# Shaping a minibinder to the helical face of a conjugal transfer protein

The surface this binder covers is made mostly of helices, with loops along its edges and a few charged side chains among aromatic and aliphatic ones. It belongs to a conjugal transfer protein from Gammaproteobacteria, and the sequence may represent just one domain.

The target: MSFFPQLRPLAVLSSLCLLAWGQTAVAGVEVFTIAGEPVVNVPASAAVVELDAPARLDARLSQDLPADPSRAKQMLQSRMNDPEWQRTLQDYGQLYQGVARAWMLGIERVPAVVVDSQYVVYGEPDISRALEEIEQARGEQP

The starting minibinder, 88 residues long: SRALARAALFTAKFRLSRLRRRLSSSSLSEEEKEELEEEIEELEEAIEYVEEKLRSGEPIDPDKLEFKGPEGPAYAVPFILLAFFANQ

Structure prediction before any mutation:
Amino acid sequence: MSFFPQLRPLAVLSSLCLLAWGQTAVAGVEVFTIAGEPVVNVPASAAVVELDAPARLDARLSQDLPADPSRAKQMLQSRMNDPEWQRTLQDYGQLYQGVARAWMLGIERVPAVVVDSQYVVYGEPDISRALEEIEQARGEQP
Amino acid sequence: SRALARAALFTAKFRLSRLRRRLSSSSLSEEEKEELEEEIEELEEAIEYVEEKLRSGEPIDPDKLEFKGPEGPAYAVPFILLAFFANQ
Repeated sequence: MSFFPQLRPLAVLSSLCLLAWGQTAVAGVEVFTIAGEPVVNVPASAAVVELDAPARLDARLSQDLPADPSRAKQMLQSRMNDPEWQRTLQDYGQLYQGVARAWMLGIERVPAVVVDSQYVVYGEPDISRALEEIEQARGEQP
Repeated sequence: SRALARAALFTAKFRLSRLRRRLSSSSLSEEEKEELEEEIEELEEAIEYVEEKLRSGEPIDPDKLEFKGPEGPAYAVPFILLAFFANQ
């Protein structure tokens, strides 16, 4: 009985029933994952967000820092006064936009497939299959 | 900015959730479990501190984000950045 909660829709707002007609194609599909846990059959129109991308940028910043945490802190804080820091902030801002979206949606695990900001399937790395599960759940609701 | 700080905090909580799931794996050696438990404890403490400061509106003191886990700057950078984002 390995049920994995790969099939539950999120709490559904009643107002979405008004939008059920048309169902189709250009639904807003968002996929949340991390590098190294691949997903397959991702629609070309889907937005894919890797939630570990900021951590990978952290790792790049760490390459030039001393191993001692106190010295690393002092050096990084000093770099935050450099003119080049603004570009680094822009990079973090871009990466954190996807993370902020995951936070607003209440994403708890990856992989996650979200449709129309309302339906989610967790734990199904085959995105086509996750979308079929969401479509079935939408069709079964009166 | 506070928006960046809240997003970075979410990333930290997400990492915490993954570390907890890894800890419950039966494939870890005893040494790996001990290292993981220490990392989890430090991350929990940092998250709690930052959440309190964000709620109160008080600035975060980066020196209060002590880091005792595995050595290396990769573990310090997220907390330094979190303080920077929150204090803007």

Every structure and binding outcome here is a computational prediction, with nothing measured. The binder meets the target through helix 1, helix 3 and the loop leading into helix 3. Substitutions are always in the binder, and each design is built on and compared with the working design, the best one so far.

## Helix 3 and its neighboring contacts

The binder's F84, late in helix 3, rests against the target's M80, W85 and L89. Is F84Q tolerated without loss of predicted affinity? No, affinity is predicted to fall. Glutamine still reaches M80 and W85 but misses L89, and the binder's L4 slips off the target's Y96. Giving up an aromatic ring in this greasy spot probably costs packing that, in this setting, nothing repays.

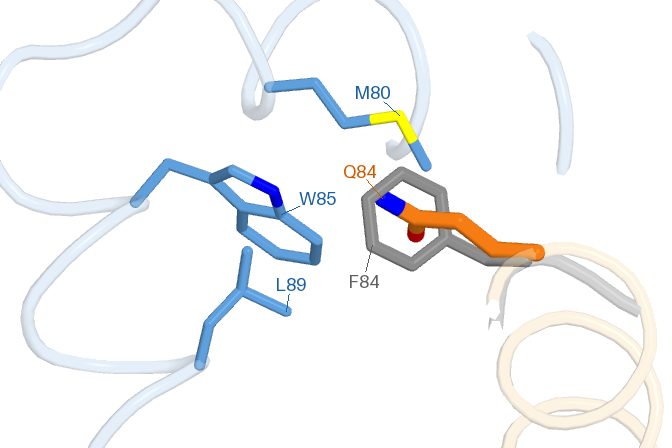
F84Q beside the target's M80, W85 and L89, with the old side chain in gray, the new one in orange and target residues in blue. These views use one predicted model apiece and draw its polar contacts as dashes; a bond that most other predictions lack is treated as absent in the text.

R18 in helix 1 forms a salt bridge with the target's E37, and D63 in the loop forms one with the target's K73. Had R18H+D63I been chosen, would the modelled binder hold on more firmly? No, far less firmly. The prediction no longer settles on a reliable placement for the binder. Histidine is mostly neutral and isoleucine has no charge, so losing both ion pairs is a plausible cause, though the blame cannot be divided.

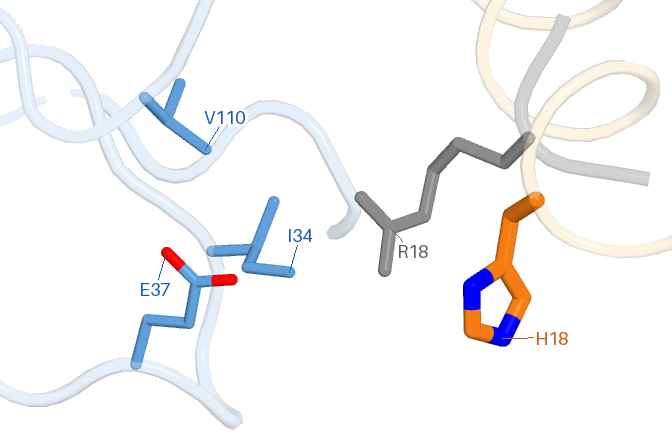
R18H with the target's I34, E37 and V110.

L4 in helix 1 leans on the target's Y96, while V77 in helix 3 sits among the target's D58, S62 and L76. If we introduced L4F+V77K, should we expect the binder to improve? No, expect a steep decline. Again there is no trustworthy model of the complex. A long, charged lysine may fit poorly where a compact valine was tucked in, even with D58 nearby, but the bulkier F4 could also be responsible.

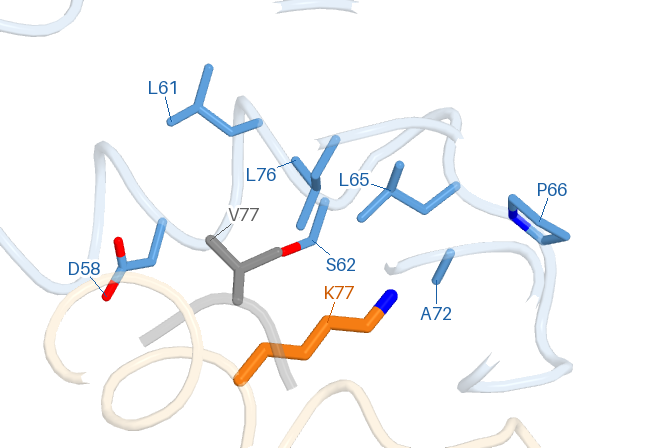
V77K among the target's D58, L61, S62, L65 and L76.

The working design is still the starting one, where L81 touches the target's W85 and Y92, a helical turn from F84 and its partners M80, W85 and L89. Answer with up, down, or flat: how does L81I+F84Q affect predicted binding? Up. I81 keeps both aromatic partners, and Q84 now reaches M80, W85 and L89 while also forming a hydrogen bond to W85. The binder's V77 adds the target's L61.

Since F84Q alone is unfavorable, L81I makes the difference in this pairing. Its branched shape may let the helix settle where glutamine can both pack and bond, although L81I is never tried alone. Both substitutions enter the working design.

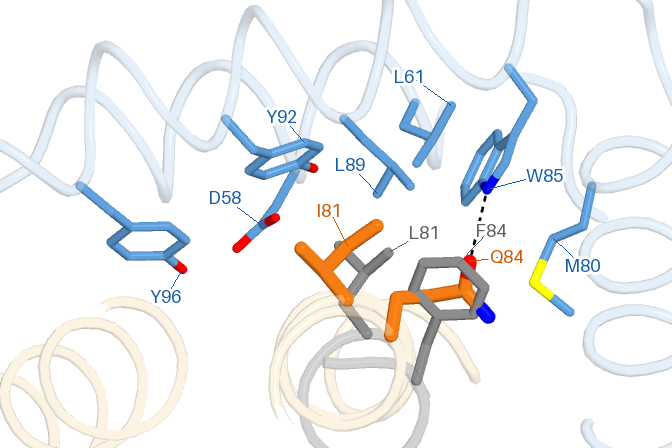
L81I+F84Q with the target's M80, W85, L89 and Y92.

At the start of helix 3, P73 lies against the target's A67 and A72, and farther along is Q84 with its bond to W85. Up, down, or flat: predicted binding after P73M+Q84L? Down, and sharply. M73 contacts the target's P69 and A72, while L84 leaves W85 and L89 for L76, Q77 and M80. The binder's F85 also loses the target's Y92 and Y96. Helix 3 appears to shift out of its seat, and either substitution could be driving that.

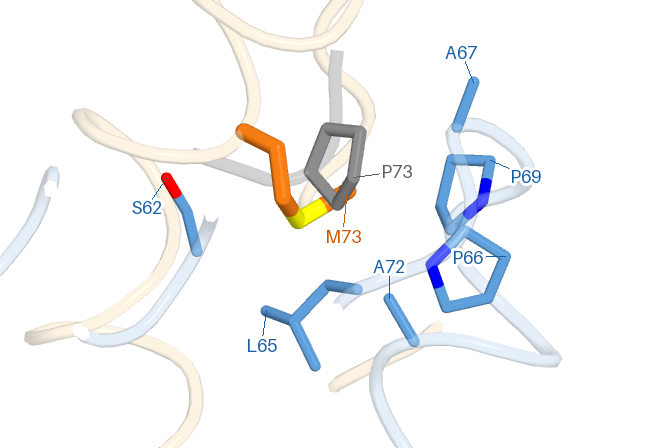
P73M near the target's A67, P69 and A72.

Q84 in the working design packs with the target's M80, W85 and L89 as well as bonding to W85. Is Q84I tolerated without loss of predicted affinity? No, the predicted loss is large. Isoleucine keeps M80 and W85 as neighbors, but it falls short of L89 and cannot make the hydrogen bond. A hydrophobic side chain is evidently not enough here, and with I81 in place, glutamine's reach and polar tip both seem to matter.

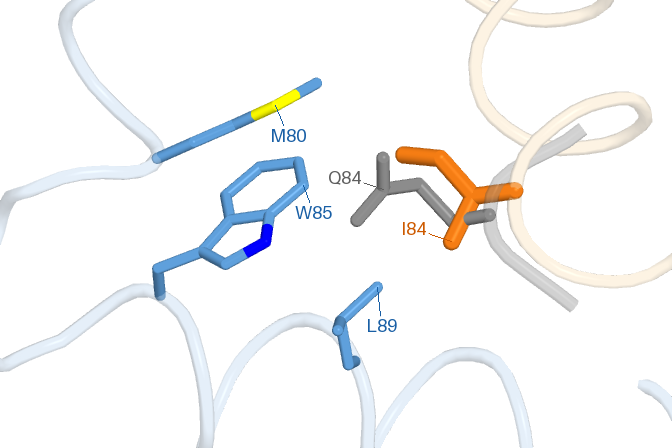
Q84I beside the target's M80, W85 and L89.

## Helix 1 and the ends of helix 3

In helix 1, A7 lies against the target's Y96, V99 and A100, and A8 against Y96. With A7V+A8I, would the modelled binder hold the target more firmly? No, less firmly. Both larger residues keep their partners, and V7 even adds W103. Farther along, however, the binder's F10 loses A102, and F14 loses L51 and R109. The combined bulk probably props helix 1 away from the surface.

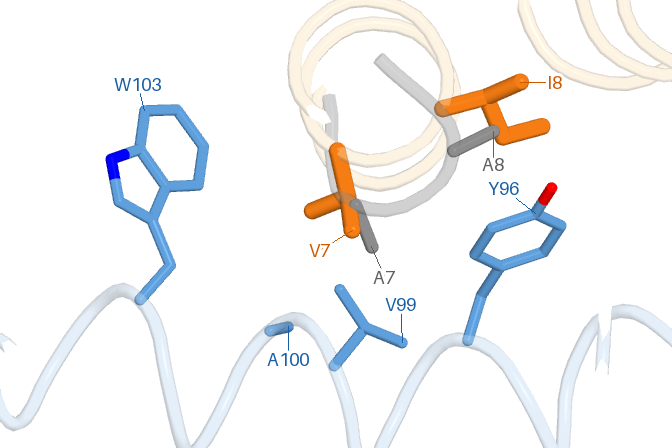
A7V+A8I with the target's Y96, V99, A100 and W103.

The binder's P73 still contacts the target's A67 and A72. If we introduced P73A, should we expect an improvement? No, expect no meaningful change. Alanine only grazes the target's S62, P66, P69 and A72, which suggests that the proline's packing contributes little. The working design keeps P73.

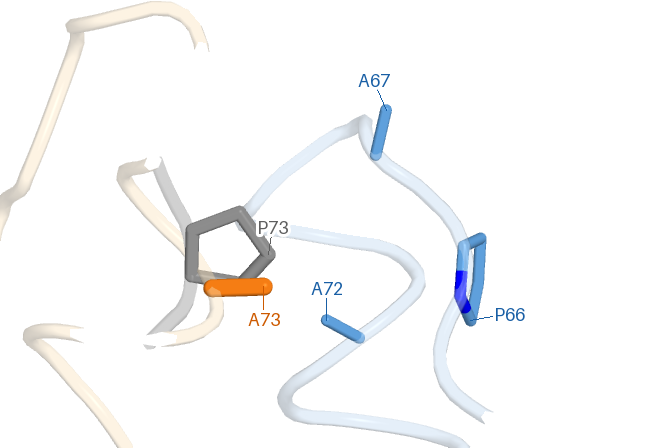
P73A near the target's P66, A67 and A72.

At the other end of helix 3, F85 meets the target's Y92 and Y96. Up, down, or flat: what does F85L do to predicted binding? Down. Leucine holds on to Y96 but loses Y92. The broad phenyl ring seems better suited to spanning the two tyrosines.

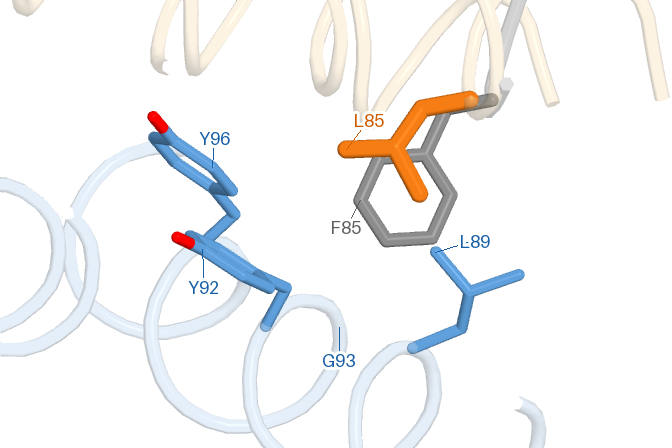
F85L with the target's L89, Y92, G93 and Y96.

## The loop and the middle of helix 3

The binder's L65, in the loop, makes a backbone hydrogen bond to the target's K73. Up, down, or flat: predicted binding after L65F? Up. Yet F65 has no consistent contact with the target in this model, and the binder's Q84 loses its touch on M80. The contacts do not explain the gain, though the ring might help organize the binder's own loop. L65F joins the working design.

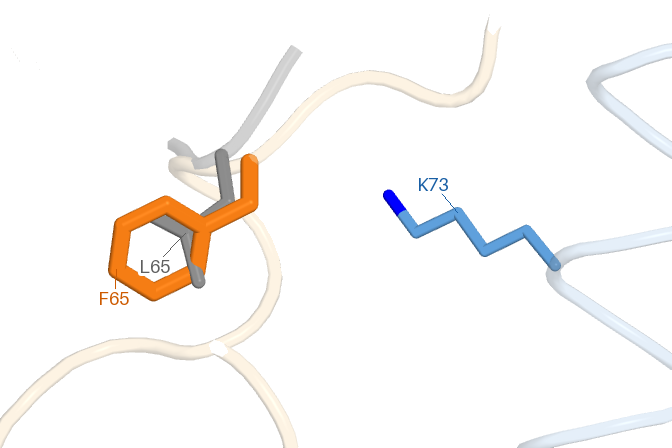
L65F and the target's K73.

P78, inside helix 3, rests against the target's D58. Is P78S tolerated without loss of predicted affinity? Yes, and predicted affinity even improves. Serine forms a hydrogen bond to D58, and the binder's R15 gains a salt bridge to the same aspartate. The binder's F14 also picks up the target's I34, while F67 gives up P69 and A72. A small polar residue is likely a better neighbor for a carboxylate, and removing a proline may relax the helix. P78S is carried forward.

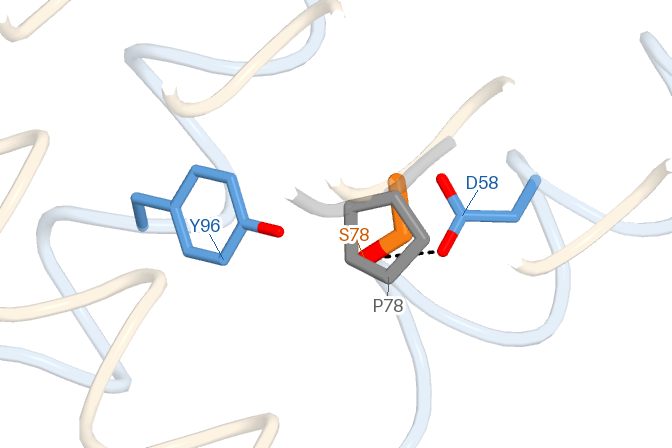
P78S with the target's D58 and Y96.

S78 now offers its hydroxyl to the target's D58. With S78V in its place, would the modelled grip be firmer? No, it would be less firm. Valine touches D58 without bonding to it, and helix 1 loses contacts with the target's W103, A102 and I34. Like the earlier proline, it sets a nonpolar group against a charge, which probably accounts for part of the decline.

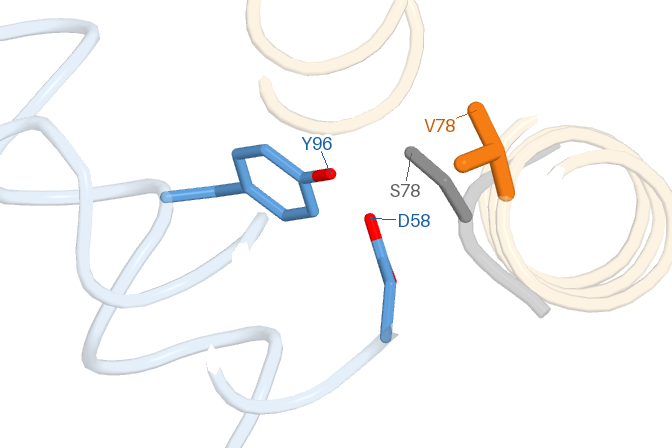
S78V with the target's D58 and Y96.

K68, in the binder's loop, only brushes the target's P69. If we introduced K68I, should we expect better binding? No, expect much the same. Isoleucine brushes P69 just as lightly, and although the binder's I80 gains the target's K73, that brings no clear benefit. Position 68 seems too peripheral for its chemistry to count, and K68 stays.

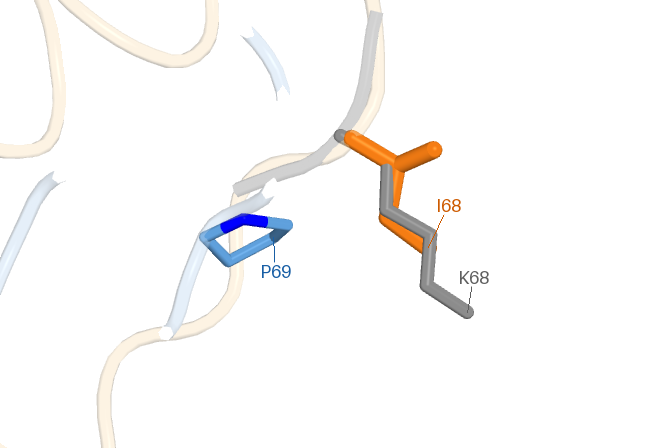
K68I near the target's P69.

## Helix 1 and its surroundings

A3, near the tip of helix 1, makes faint contact with the target's W103, while S78 bonds to D58. Up, down, or flat: how does A3G+S78N affect predicted binding? Flat. G3 has no lasting contact, and N78 only skims D58 and Y96. Helix 1 trades partners: T11 gains the target's A55 and a hydrogen bond to Y96, while F10 loses A102 and F14 loses I34 and V110. These changes may offset each other, and the serine's bond looks dispensable in this polar variant. Neither substitution is kept.

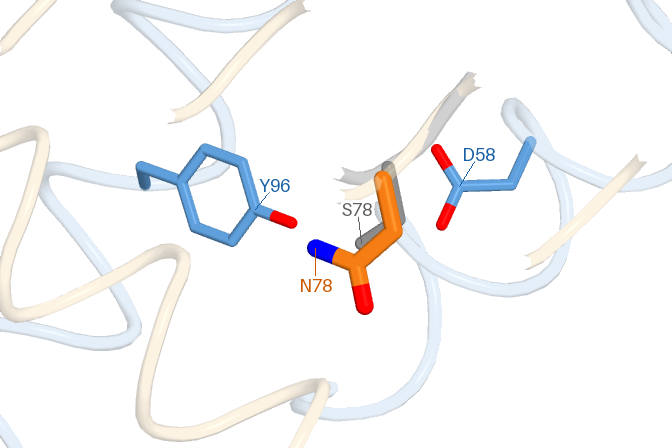
S78N with the target's D58 and Y96.

The binder's A7 sits close against the target's Y96, V99 and A100. Up, down, or flat: predicted binding after A7S? Flat. Serine stays on Y96 and forms a hydrogen bond to its backbone, but no longer packs with V99 or A100. It is probably small enough to fit, with the new bond roughly repaying the lost packing. The working design keeps alanine.

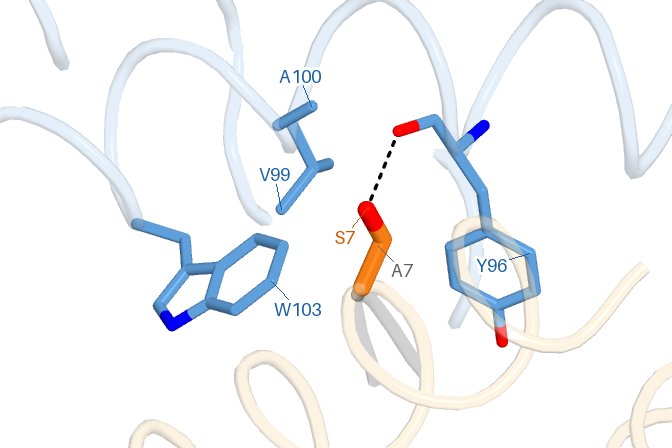
A7S with the target's Y96, V99, A100 and W103.

F14 nestles against the target's I34, L51 and V110, and R18 pairs with E37. Is F14Y+R18K tolerated without loss of predicted affinity? Yes, with predicted affinity about unchanged. Neither new residue keeps a steady contact, and the binder's F10 loses V99 and A102. New contacts from the binder's L4 to Q97 and from F85 to G93 may compensate, but they hardly explain so mild a result. The pair is not adopted.

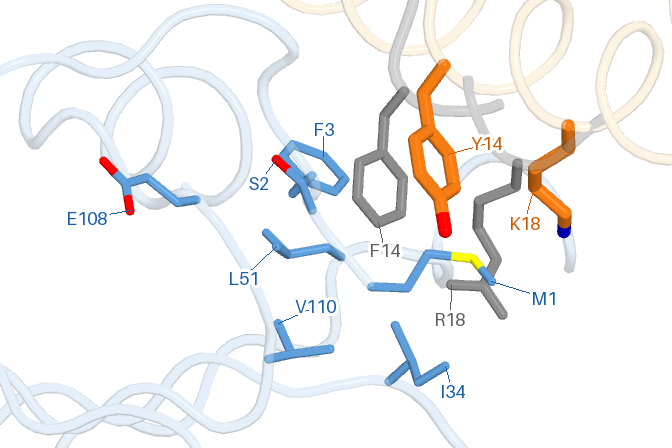
F14Y+R18K with the target's I34, L51, E108 and V110.

## What this surface asks of a binder

The best design overall carries L65F+P78S+L81I+F84Q. It is predicted to bind far better than the starting design, with a confidently modelled interface.

Its sequence: SRALARAALFTAKFRLSRLRRRLSSSSLSEEEKEELEEEIEELEEAIEYVEEKLRSGEPIDPDKFEFKGPEGPAYAVSFIILAQFANQ

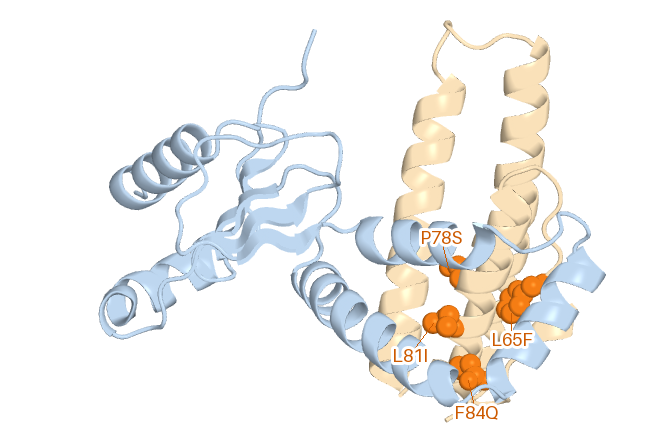
The final complex, with the target in pale blue, the binder in pale orange and side chains that differ from the start as orange spheres.

The predictions favor a helix 3 that combines close packing with well-placed polar groups. I81 and Q84 work as a pair around the target's W85, and aromatic F85 spans the target's Y92 and Y96. Compact V77 fills the space by the target's L61 and L76, though it is never varied alone. Position 78 does best with a modest polar side chain facing the target's D58, such as serine.

On helix 1, the models favor small residues at positions 7 and 8, against the target's Y96, with F10 lying on V99, A102 and W103. The F14 and R18 end appears more forgiving, as do positions 68 and 73, at least for the substitutions that leave binding predictions flat. In the loop, phenylalanine is preferred at 65 for unclear reasons, and in the final model F65 and D63 both make backbone hydrogen bonds to the target's K73.

The predictions argue against isoleucine at 84, leucine at 85, nonpolar residues at 78 and enlarging 7 and 8 together. They also warn against R18H+D63I, L4F+V77K and P73M+Q84L, each as a pair. Above all, they favor judging neighbors together, since the predicted value of glutamine at 84 depends on what sits at 81.